Biochemist: The target is the trans-acting regulatory protein HvrA from Saezia sanguinis.

Target sequence: MPTDLSKLSLSGLKKLSQNITTEIKKRARQSKREILKEVKKLCAKEGVAFKELLSLREKEGTQTQQSTKQAAKTTRAKQSKKPLKPVYFHQTDPGKTWSGRGRKPLWVVAWIEQGKDMEKLKIRPGKK

Starting minibinder: SMSPSARRLQAVLLSMMPMFDKGEPYKMPEIFEEMALLSKRQRRAAALLMGVLSAPETSSYEEIMARADRYEAEADRLAQ

In silico complex, binder last:
């Protein structure tokens, strides 16, 4: 960059401003790509192929329910030090409850998919 | 086949991508609850992606990292 901006004409200053704006956008895109590269590395260490995620976003929909099913099996473990009180209760399995926080369990997702009322899941106080 | 832990991370990442593609970042505040169920390393990966997806187009590296650090801290808070 010139060290003495006062020596530039008005049109020269406008050109410099445009060049600076363009360079800022290019560097911002480079920054995002660099951080995405780090995300790809971390995902690979965790066994997730990030390239497949980009392809899968074009197919959004029913895949969310299948992934939720797998995540639900492992998300029953408490992640908080505070006790979480159950808010929603499975209709036929008293061991399946949900606090209303976090990702919906697959049985809750299935309930919503059937178009049924979430308030009915709250009405099982006597099974406790 | 993919481990249950890896599938949890994949599910979280897939959930957040459509939200940002539609120009509605943070429409699902439950994403932090889902991130809280991930391991510490997985939360970092998810937070970094959220930072990239949510940041304005002209954001610097440091601005995106600051966003990601805030998202990670929120998920970490919920995980404890």
């Amino acid at each position: 960059m010139p060290t003495d901006l006062s020596k530039l004409s008005l049109s020269g200053l406008k050109k410099l401003s445009q060049n600076i704006t363009t360079e800022i956008k290019k560097r911002a895109r480079q920054s995002k790509r660099e951080i995405l590269k780090e995300v790809k590395k971390l995902c690979a260490k965790e066994g997730v192929a990030f390239k497949e995620l980009l392809s899968l976003r074009e197919k959004e929909g029913t895949q969310t329910q299948q992934s939720t099913k797998q995540a639900a099996k492992t998300t029953r473990a408490k992640q908080s030090k505070k006790p979480l009180k159950p808010v929603y209760f499975h209709q036929t399995d008293p061991g399946k409850t949900w606090s209303g926080r976090g990702r919906k369990p697959l049985w809750v997702v299935a309930w919503i998919e059937q178009g049924k009322d979430m308030e009915k899941l709250k009405i099982r106080p006597g099974k406790k | 086949s993919m481990s249950p832990s890896a599938r949890r991370l994949q599910a979280v990442l897939l959930s957040m991508m459509p939200m940002f593609d539609k120009g509605e970042p943070y429409k699902m505040p439950e994403i932090f609850e889902e991130m809280a169920l991930l391991s510490k390393r997985q939360r970092r990966a998810a937070a970094l992606l959220m930072g990239v997806l949510s940041a304005p187009e002209t954001s610097s590296y440091e601005e995106i990292m600051a966003r990601a650090d805030r998202y990670e801290a929120e998920a970490d808070r919920l995980a404890q």

Structural biologist: All the structures and binding effects here come from computation, not measurement.

Biochemist: The first variant changes the binder's alanine 11 to valine and methionine 17 to tyrosine, both in helix 1. What happens?

Structural biologist: Predicted affinity is about the same. Met17 lies against the target's Leu53 and Arg57, whereas Tyr17 finds no steady partner, and Val11 only grazes the target's Ile112. The binder shifts, and the contacts don't explain why the loss costs so little. The starting sequence remains our working design.

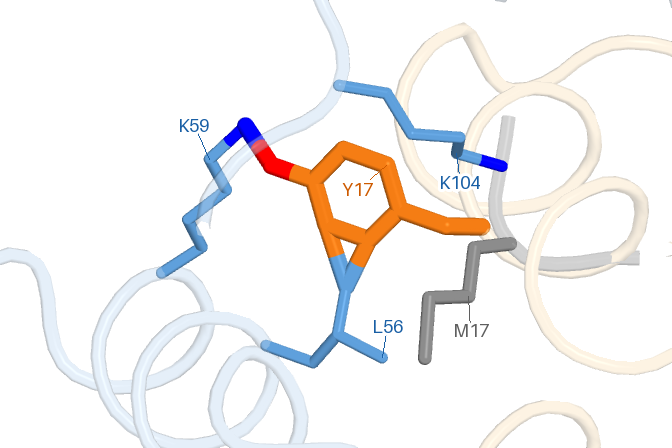
Methionine 17 to tyrosine near the target's Leu56, Lys59 and Lys104, with the old side chain gray, the new one orange and target residues blue. Each close-up shows one of several predicted models, with close polar atoms joined by dashes; the discussion ignores those that don't recur across predictions.

Biochemist: What about lysine 22 to glutamate, in the same helix?

Structural biologist: It makes no real difference to predicted binding. Lys22 has no stable contact, and Glu22 just brushes the target's Arg103, probably too loosely for their opposite charges to matter. The binder moves, bringing its Leu48 against the target's Glu38. Lysine stays.

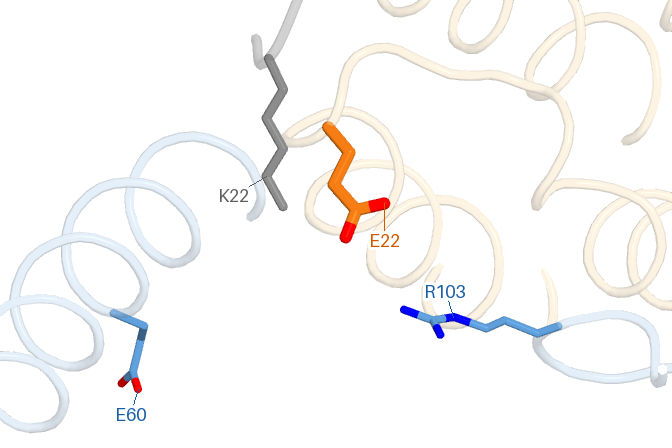
Lysine 22 to glutamate, with the target's Glu60 and Arg103.

Biochemist: And arginine 7 to glutamate in helix 1, with leucine 37 to alanine in helix 2?

Structural biologist: That variant is predicted to bind about equally well. Neither original residue engages the target. In the shifted pose, Glu7 skims the target's Lys69 and Ala37 has no partner, so both positions seem peripheral. Neither substitution is kept.

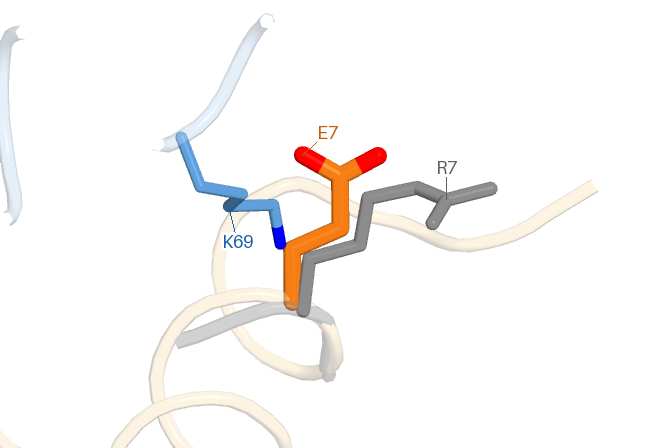
Arginine 7 to glutamate, with the target's Lys69.

Biochemist: How about lysine 22 to arginine, with glutamate 57 to aspartate in the loop after helix 3?

Structural biologist: Predicted affinity increases. Glu57 only grazes the target's Ala28 and Lys32, but as the binder shifts, the shorter Asp57 settles against the target's Lys25 and forms a salt bridge. Arg22, like the lysine, has no steady contact. The new charge pair is a plausible explanation, though this variant can't separate the two substitutions. Both enter the working design.

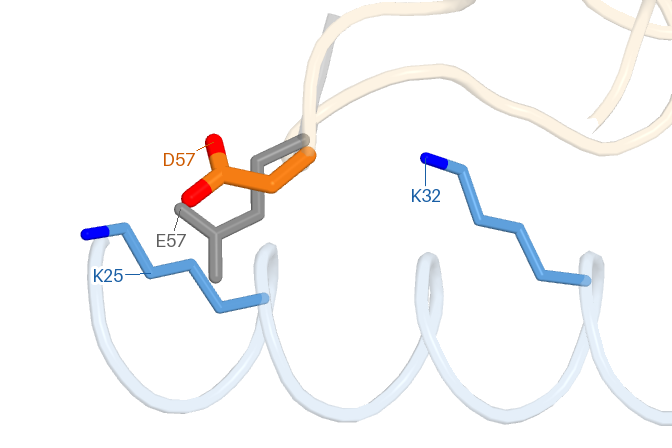
Glutamate 57 to aspartate, with the target's Lys25 and Lys32.

Biochemist: What does alanine 45 to valine do in helix 3?

Structural biologist: Predicted binding holds level. Either side chain rests on the target's Leu42. The pose adjusts, so the binder's Gln10 reaches the target's Leu56 while its Leu48 leaves the target's Ile35. The extra bulk appears to trade contacts without improving the fit, and we keep alanine.

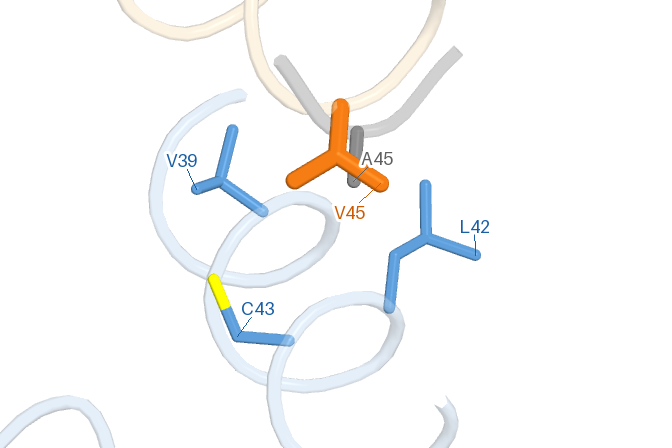
Alanine 45 to valine, with the target's Val39, Leu42 and Cys43.

Biochemist: And leucine 9 to phenylalanine in helix 1?

Structural biologist: It is neither a better nor a poorer predicted binder. The ring retains leucine's contacts with the target's Glu46 and Val48 and adds Cys43. However, the binder shifts, and its Ala6 and Met17 lose the target's Gly47 and Phe50, respectively. Those changes may cancel out. Leucine stays.

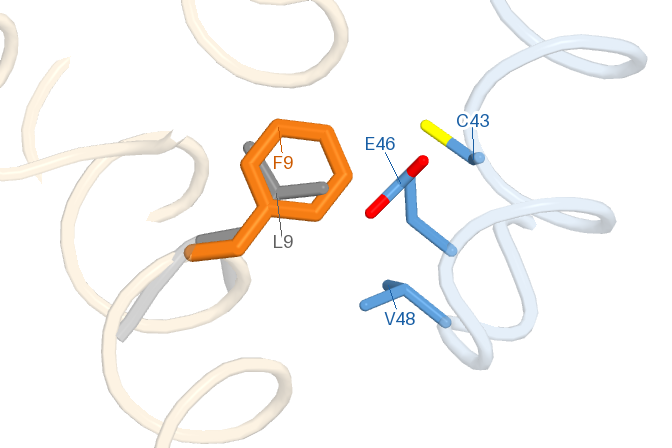
Leucine 9 to phenylalanine, with the target's Cys43, Glu46 and Val48.

Biochemist: What about proline 18 to leucine, further along that helix?

Structural biologist: This variant is predicted to bind better. Pro18 makes no steady contact, while Leu18 reaches the target's Glu60. The binder's Arg22 gains a hydrogen bond to the target's Thr64 and its Gln10 meets Leu56, although its Leu49 loses Phe50. Leucine can cover the nonpolar stem of a glutamate, and it restores the backbone hydrogen-bond donor that proline lacks, so both packing and a steadier helix may contribute. Leu18 joins the working design.

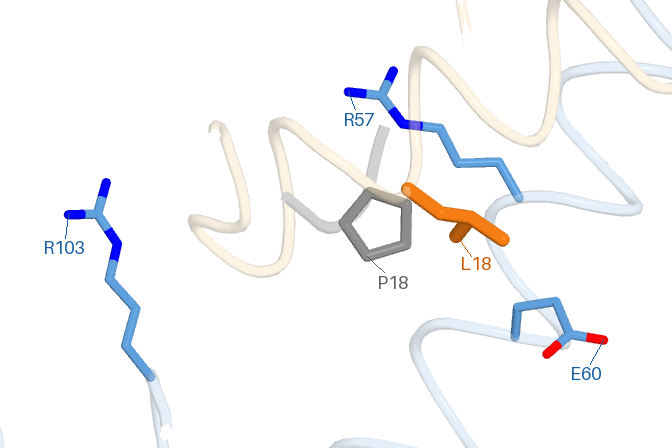
Proline 18 to leucine, with the target's Arg57, Glu60 and Arg103.

Biochemist: Suppose we take leucine 18 to proline and arginine 22 to lysine together.

Structural biologist: Predicted affinity decreases. Leu18's contact with the target's Glu60 disappears, as do Arg22's salt bridge to Glu60 and hydrogen bond to Thr64. Neither replacement finds a steady partner. The binder's Leu49 regains the target's Phe50, but its Ala6 loses Gly47. This end of helix 1 seems to let go, though the paired change can't apportion the cost. We keep Leu18 and Arg22.

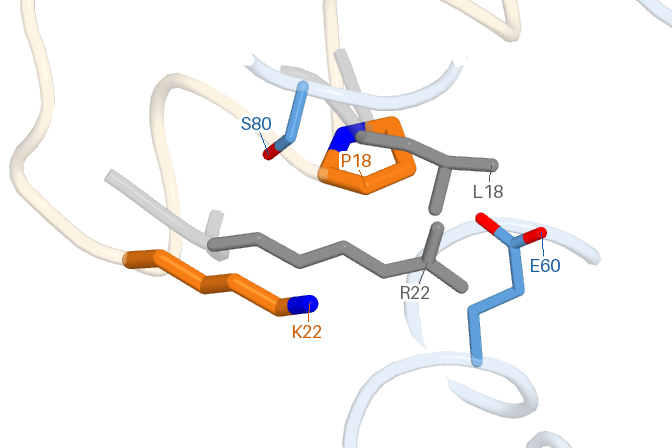
Leucine 18 to proline and arginine 22 to lysine, with the target's Glu60 and Ser80.

Biochemist: How does serine 15 to arginine in helix 1 fare, with aspartate 57 to glutamate in the loop?

Structural biologist: Predicted affinity hardly moves. Position 15 stays out of contact either way. Glu57 still lies against the target's Lys25 but lacks aspartate's salt bridge, which cautions against crediting that bridge alone for the earlier gain. The working design is unchanged.

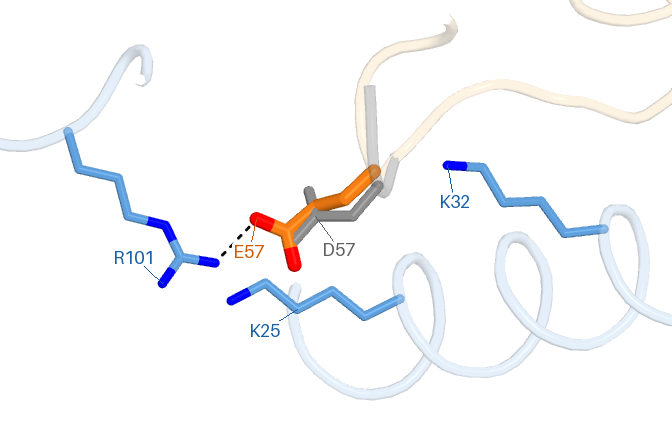
Aspartate 57 to glutamate, with the target's Lys25, Lys32 and Arg101.

Biochemist: And proline 56 to glutamine, next door in the loop?

Structural biologist: The variant is predicted to bind much as before. Both residues merely brush the target's Lys32. The binder's Val52 loses its backbone hydrogen bond to that lysine, with no evident penalty. Proline's rigidity seems dispensable here, but glutamine offers no advantage and is not kept.

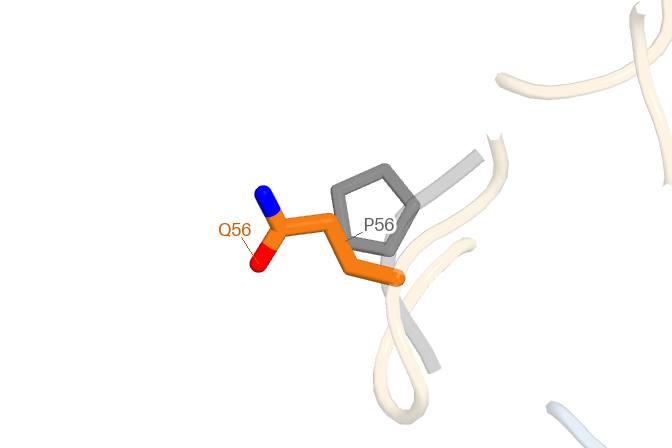
Proline 56 to glutamine, with no target residue close enough to draw.

Biochemist: What about methionine 2 to asparagine, in the loop before helix 1?

Structural biologist: It is a comparable predicted binder. Either residue only skims the target's Gly47, so going from nonpolar to polar probably changes little buried surface. Elsewhere, the binder's Arg41 loses its packing against the target's Glu46. Methionine stays.

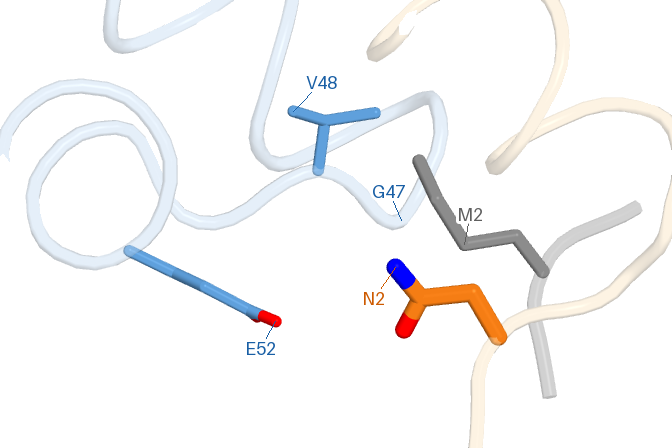
Methionine 2 to asparagine, with the target's Gly47, Val48 and Glu52.

Biochemist: And leucine 9 to arginine with aspartate 21 to tryptophan, both in helix 1?

Structural biologist: Predicted affinity decreases sharply. Arg9 abandons leucine's contacts with the target's Glu46 and Val48. Trp21 spreads across the target's Leu36, Leu53, Leu56 and Arg57, but gives up aspartate's salt bridge to Arg57. The binder shifts, and its Ala6, Gln10 and Leu13 lose contacts, while its Arg41 and Arg44 meet the target's Leu42 and Arg41 also reaches Lys45.

Biochemist: Can we tell which substitution matters?

Structural biologist: No. A charge at a nonpolar site and a bulky ring replacing a charge pair could each unseat helix 1. Evidently the new contacts don't compensate, and we keep neither substitution.

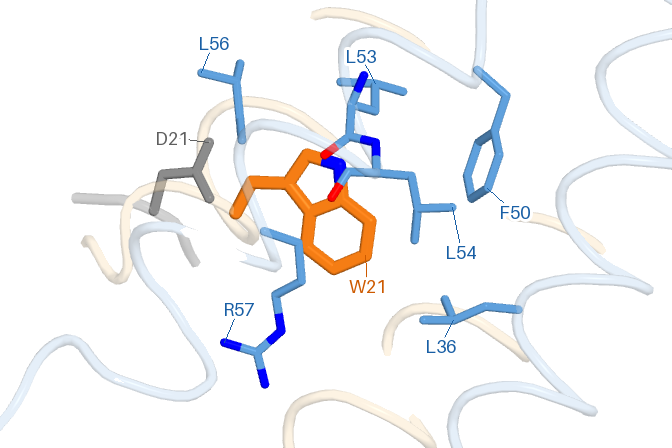
Aspartate 21 to tryptophan, with the target's Leu36, Leu53, Leu56 and Arg57.

Biochemist: What does glutamine 10 to arginine do in that helix?

Structural biologist: Predicted binding stays about level. Arginine preserves glutamine's contacts with the target's Val48 and Leu56 and adds a salt bridge to Glu52, while the binder's Arg41 loses its packing against Glu46. Charge pairs often yield little because both partners must shed water, which may apply here. Gln10 stays.

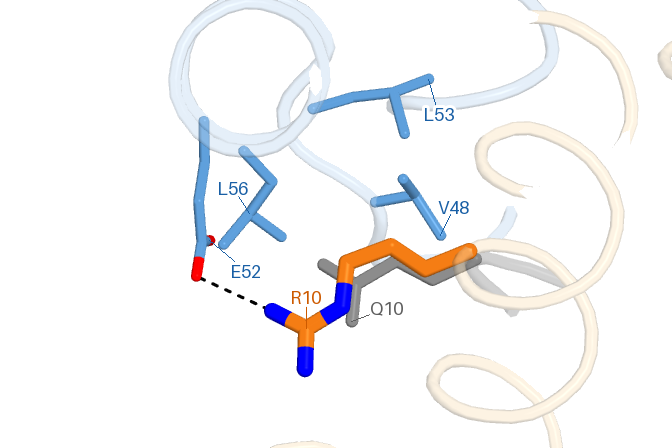
Glutamine 10 to arginine, with the target's Val48, Glu52, Leu53 and Leu56.

Biochemist: How about serine 60 to alanine, just before helix 4, with tyrosine 61 to phenylalanine inside it?

Structural biologist: Predicted affinity is essentially unchanged. Position 60 just grazes the target's Ser31 either way. Phe61 sits against the target's Ser31 and Ile35 as tyrosine does, and the hydrogen bond to Ser31 survives, since it involves the backbone. Both hydroxyls look dispensable, but the working design retains them.

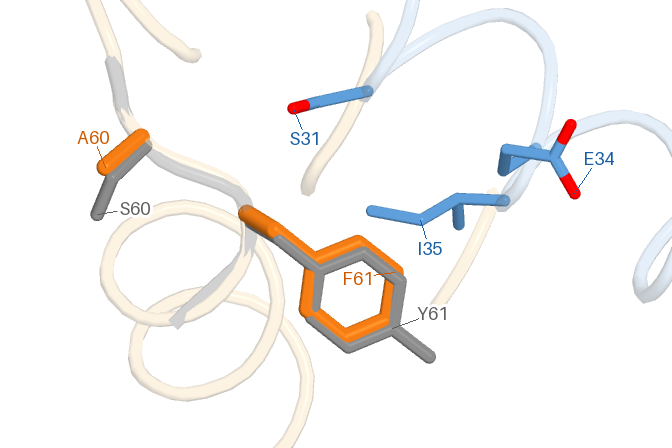
Serine 60 to alanine and tyrosine 61 to phenylalanine, with the target's Ser31, Glu34 and Ile35.

Biochemist: What happens with arginine 22 to lysine on its own?

Structural biologist: It is predicted to bind about as well. Lysine loses the links to the target's Glu60 and Thr64 and only brushes Arg103, so those links appear to contribute little. That points to Pro18 as the likelier cause of the decrease when the two came together. Arg22 remains.

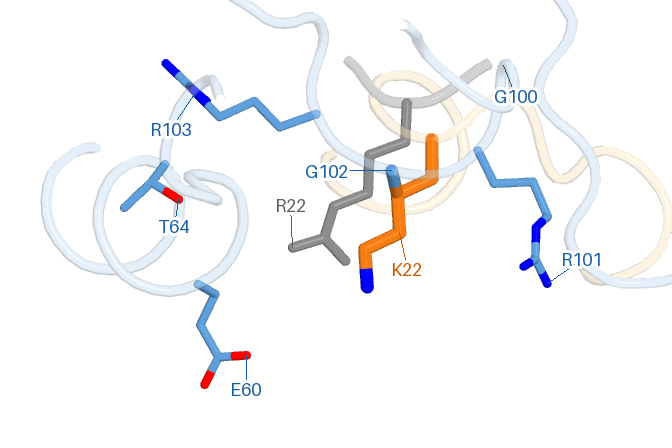
Arginine 22 to lysine, with the target's Glu60, Thr64 and Arg103.

Biochemist: And arginine 22 to glutamine?

Structural biologist: Predicted affinity is again similar. The neutral amide keeps the hydrogen bond to the target's Thr64 but cannot form the salt bridge with Glu60. Positive charge seems optional here, and the working design stands.

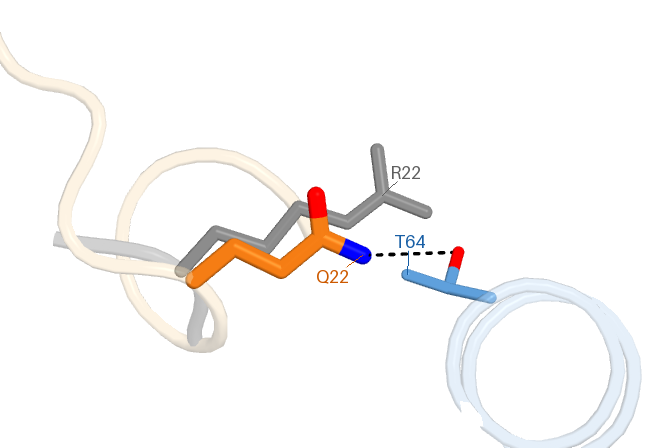
Arginine 22 to glutamine, with the target's Thr64.

Biochemist: What about leucine 14 to lysine in helix 1, with aspartate 57 to glutamine in the loop?

Structural biologist: That variant is a poorer predicted binder. Leu14 covers the target's Leu53, Leu56 and Arg57, whereas Lys14 holds only Leu53. Gln57 loses the packing and salt bridge with the target's Lys25 and just skims Ala28. The binder's Gln10 also loses the target's Leu56, and its Leu49 replaces its Met17 against Phe50. A positive charge beside leucines and an arginine is plausibly unfavorable, but the loop substitution may contribute too. Neither is kept.

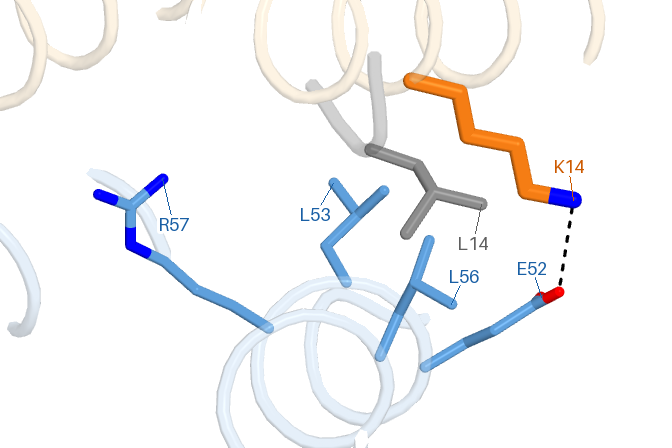
Leucine 14 to lysine, with the target's Glu52, Leu53, Leu56 and Arg57.

Biochemist: Which design is best overall?

Structural biologist: The one carrying proline 18 to leucine, lysine 22 to arginine and glutamate 57 to aspartate. It is predicted to bind far better than the starting design, with a confidently modelled interface.

Its sequence is: SMSPSARRLQAVLLSMMLMFDRGEPYKMPEIFEEMALLSKRQRRAAALLMGVLSAPDTSSYEEIMARADRYEAEADRLAQ

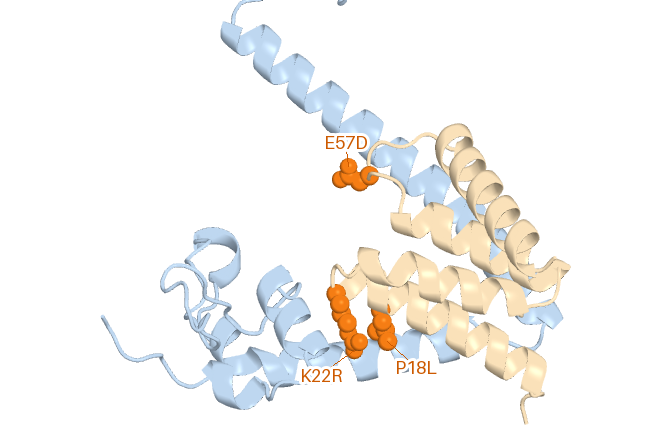
The whole final complex, with the target pale blue, the binder pale orange and side chains that differ from the start as orange spheres.

Biochemist: So what does this target want from a binder?

Structural biologist: The predictions favor mostly nonpolar side chains along its helices. In the binder's helix 1, Leu9 meets the target's Val48, while Leu13, Leu14 and Met17 gather around Leu53. Leu18 extends that surface to the target's Glu60 and is the clearest single improvement. From helices 3 and 4, Ala45, Leu48, Leu49, Val52, Ile64 and Met65 cover the target's Ile35, Leu36, Val39 and Leu42, joined by an aromatic ring at binder position 61. Most of those residues are never varied, so their role is inferred from contacts.

Around that core, the modelled interface pairs the binder's Asp21 with the target's Arg57, its Arg41 and Gln42 with Glu46, and its Asp57 with Lys25. Glutamate also appears acceptable at binder position 57, and position 22 takes arginine, lysine or glutamine.

Biochemist: And what should a designer avoid?

Structural biologist: The predictions disfavor proline at binder position 18, Arg9 combined with Trp21, and Lys14 combined with Gln57. Extra bulk at position 9 or 45, or an added salt bridge from position 10, brings no predicted gain. They favor extending the packing along helix 1 while preserving the nonpolar core and its neighboring charge pairs.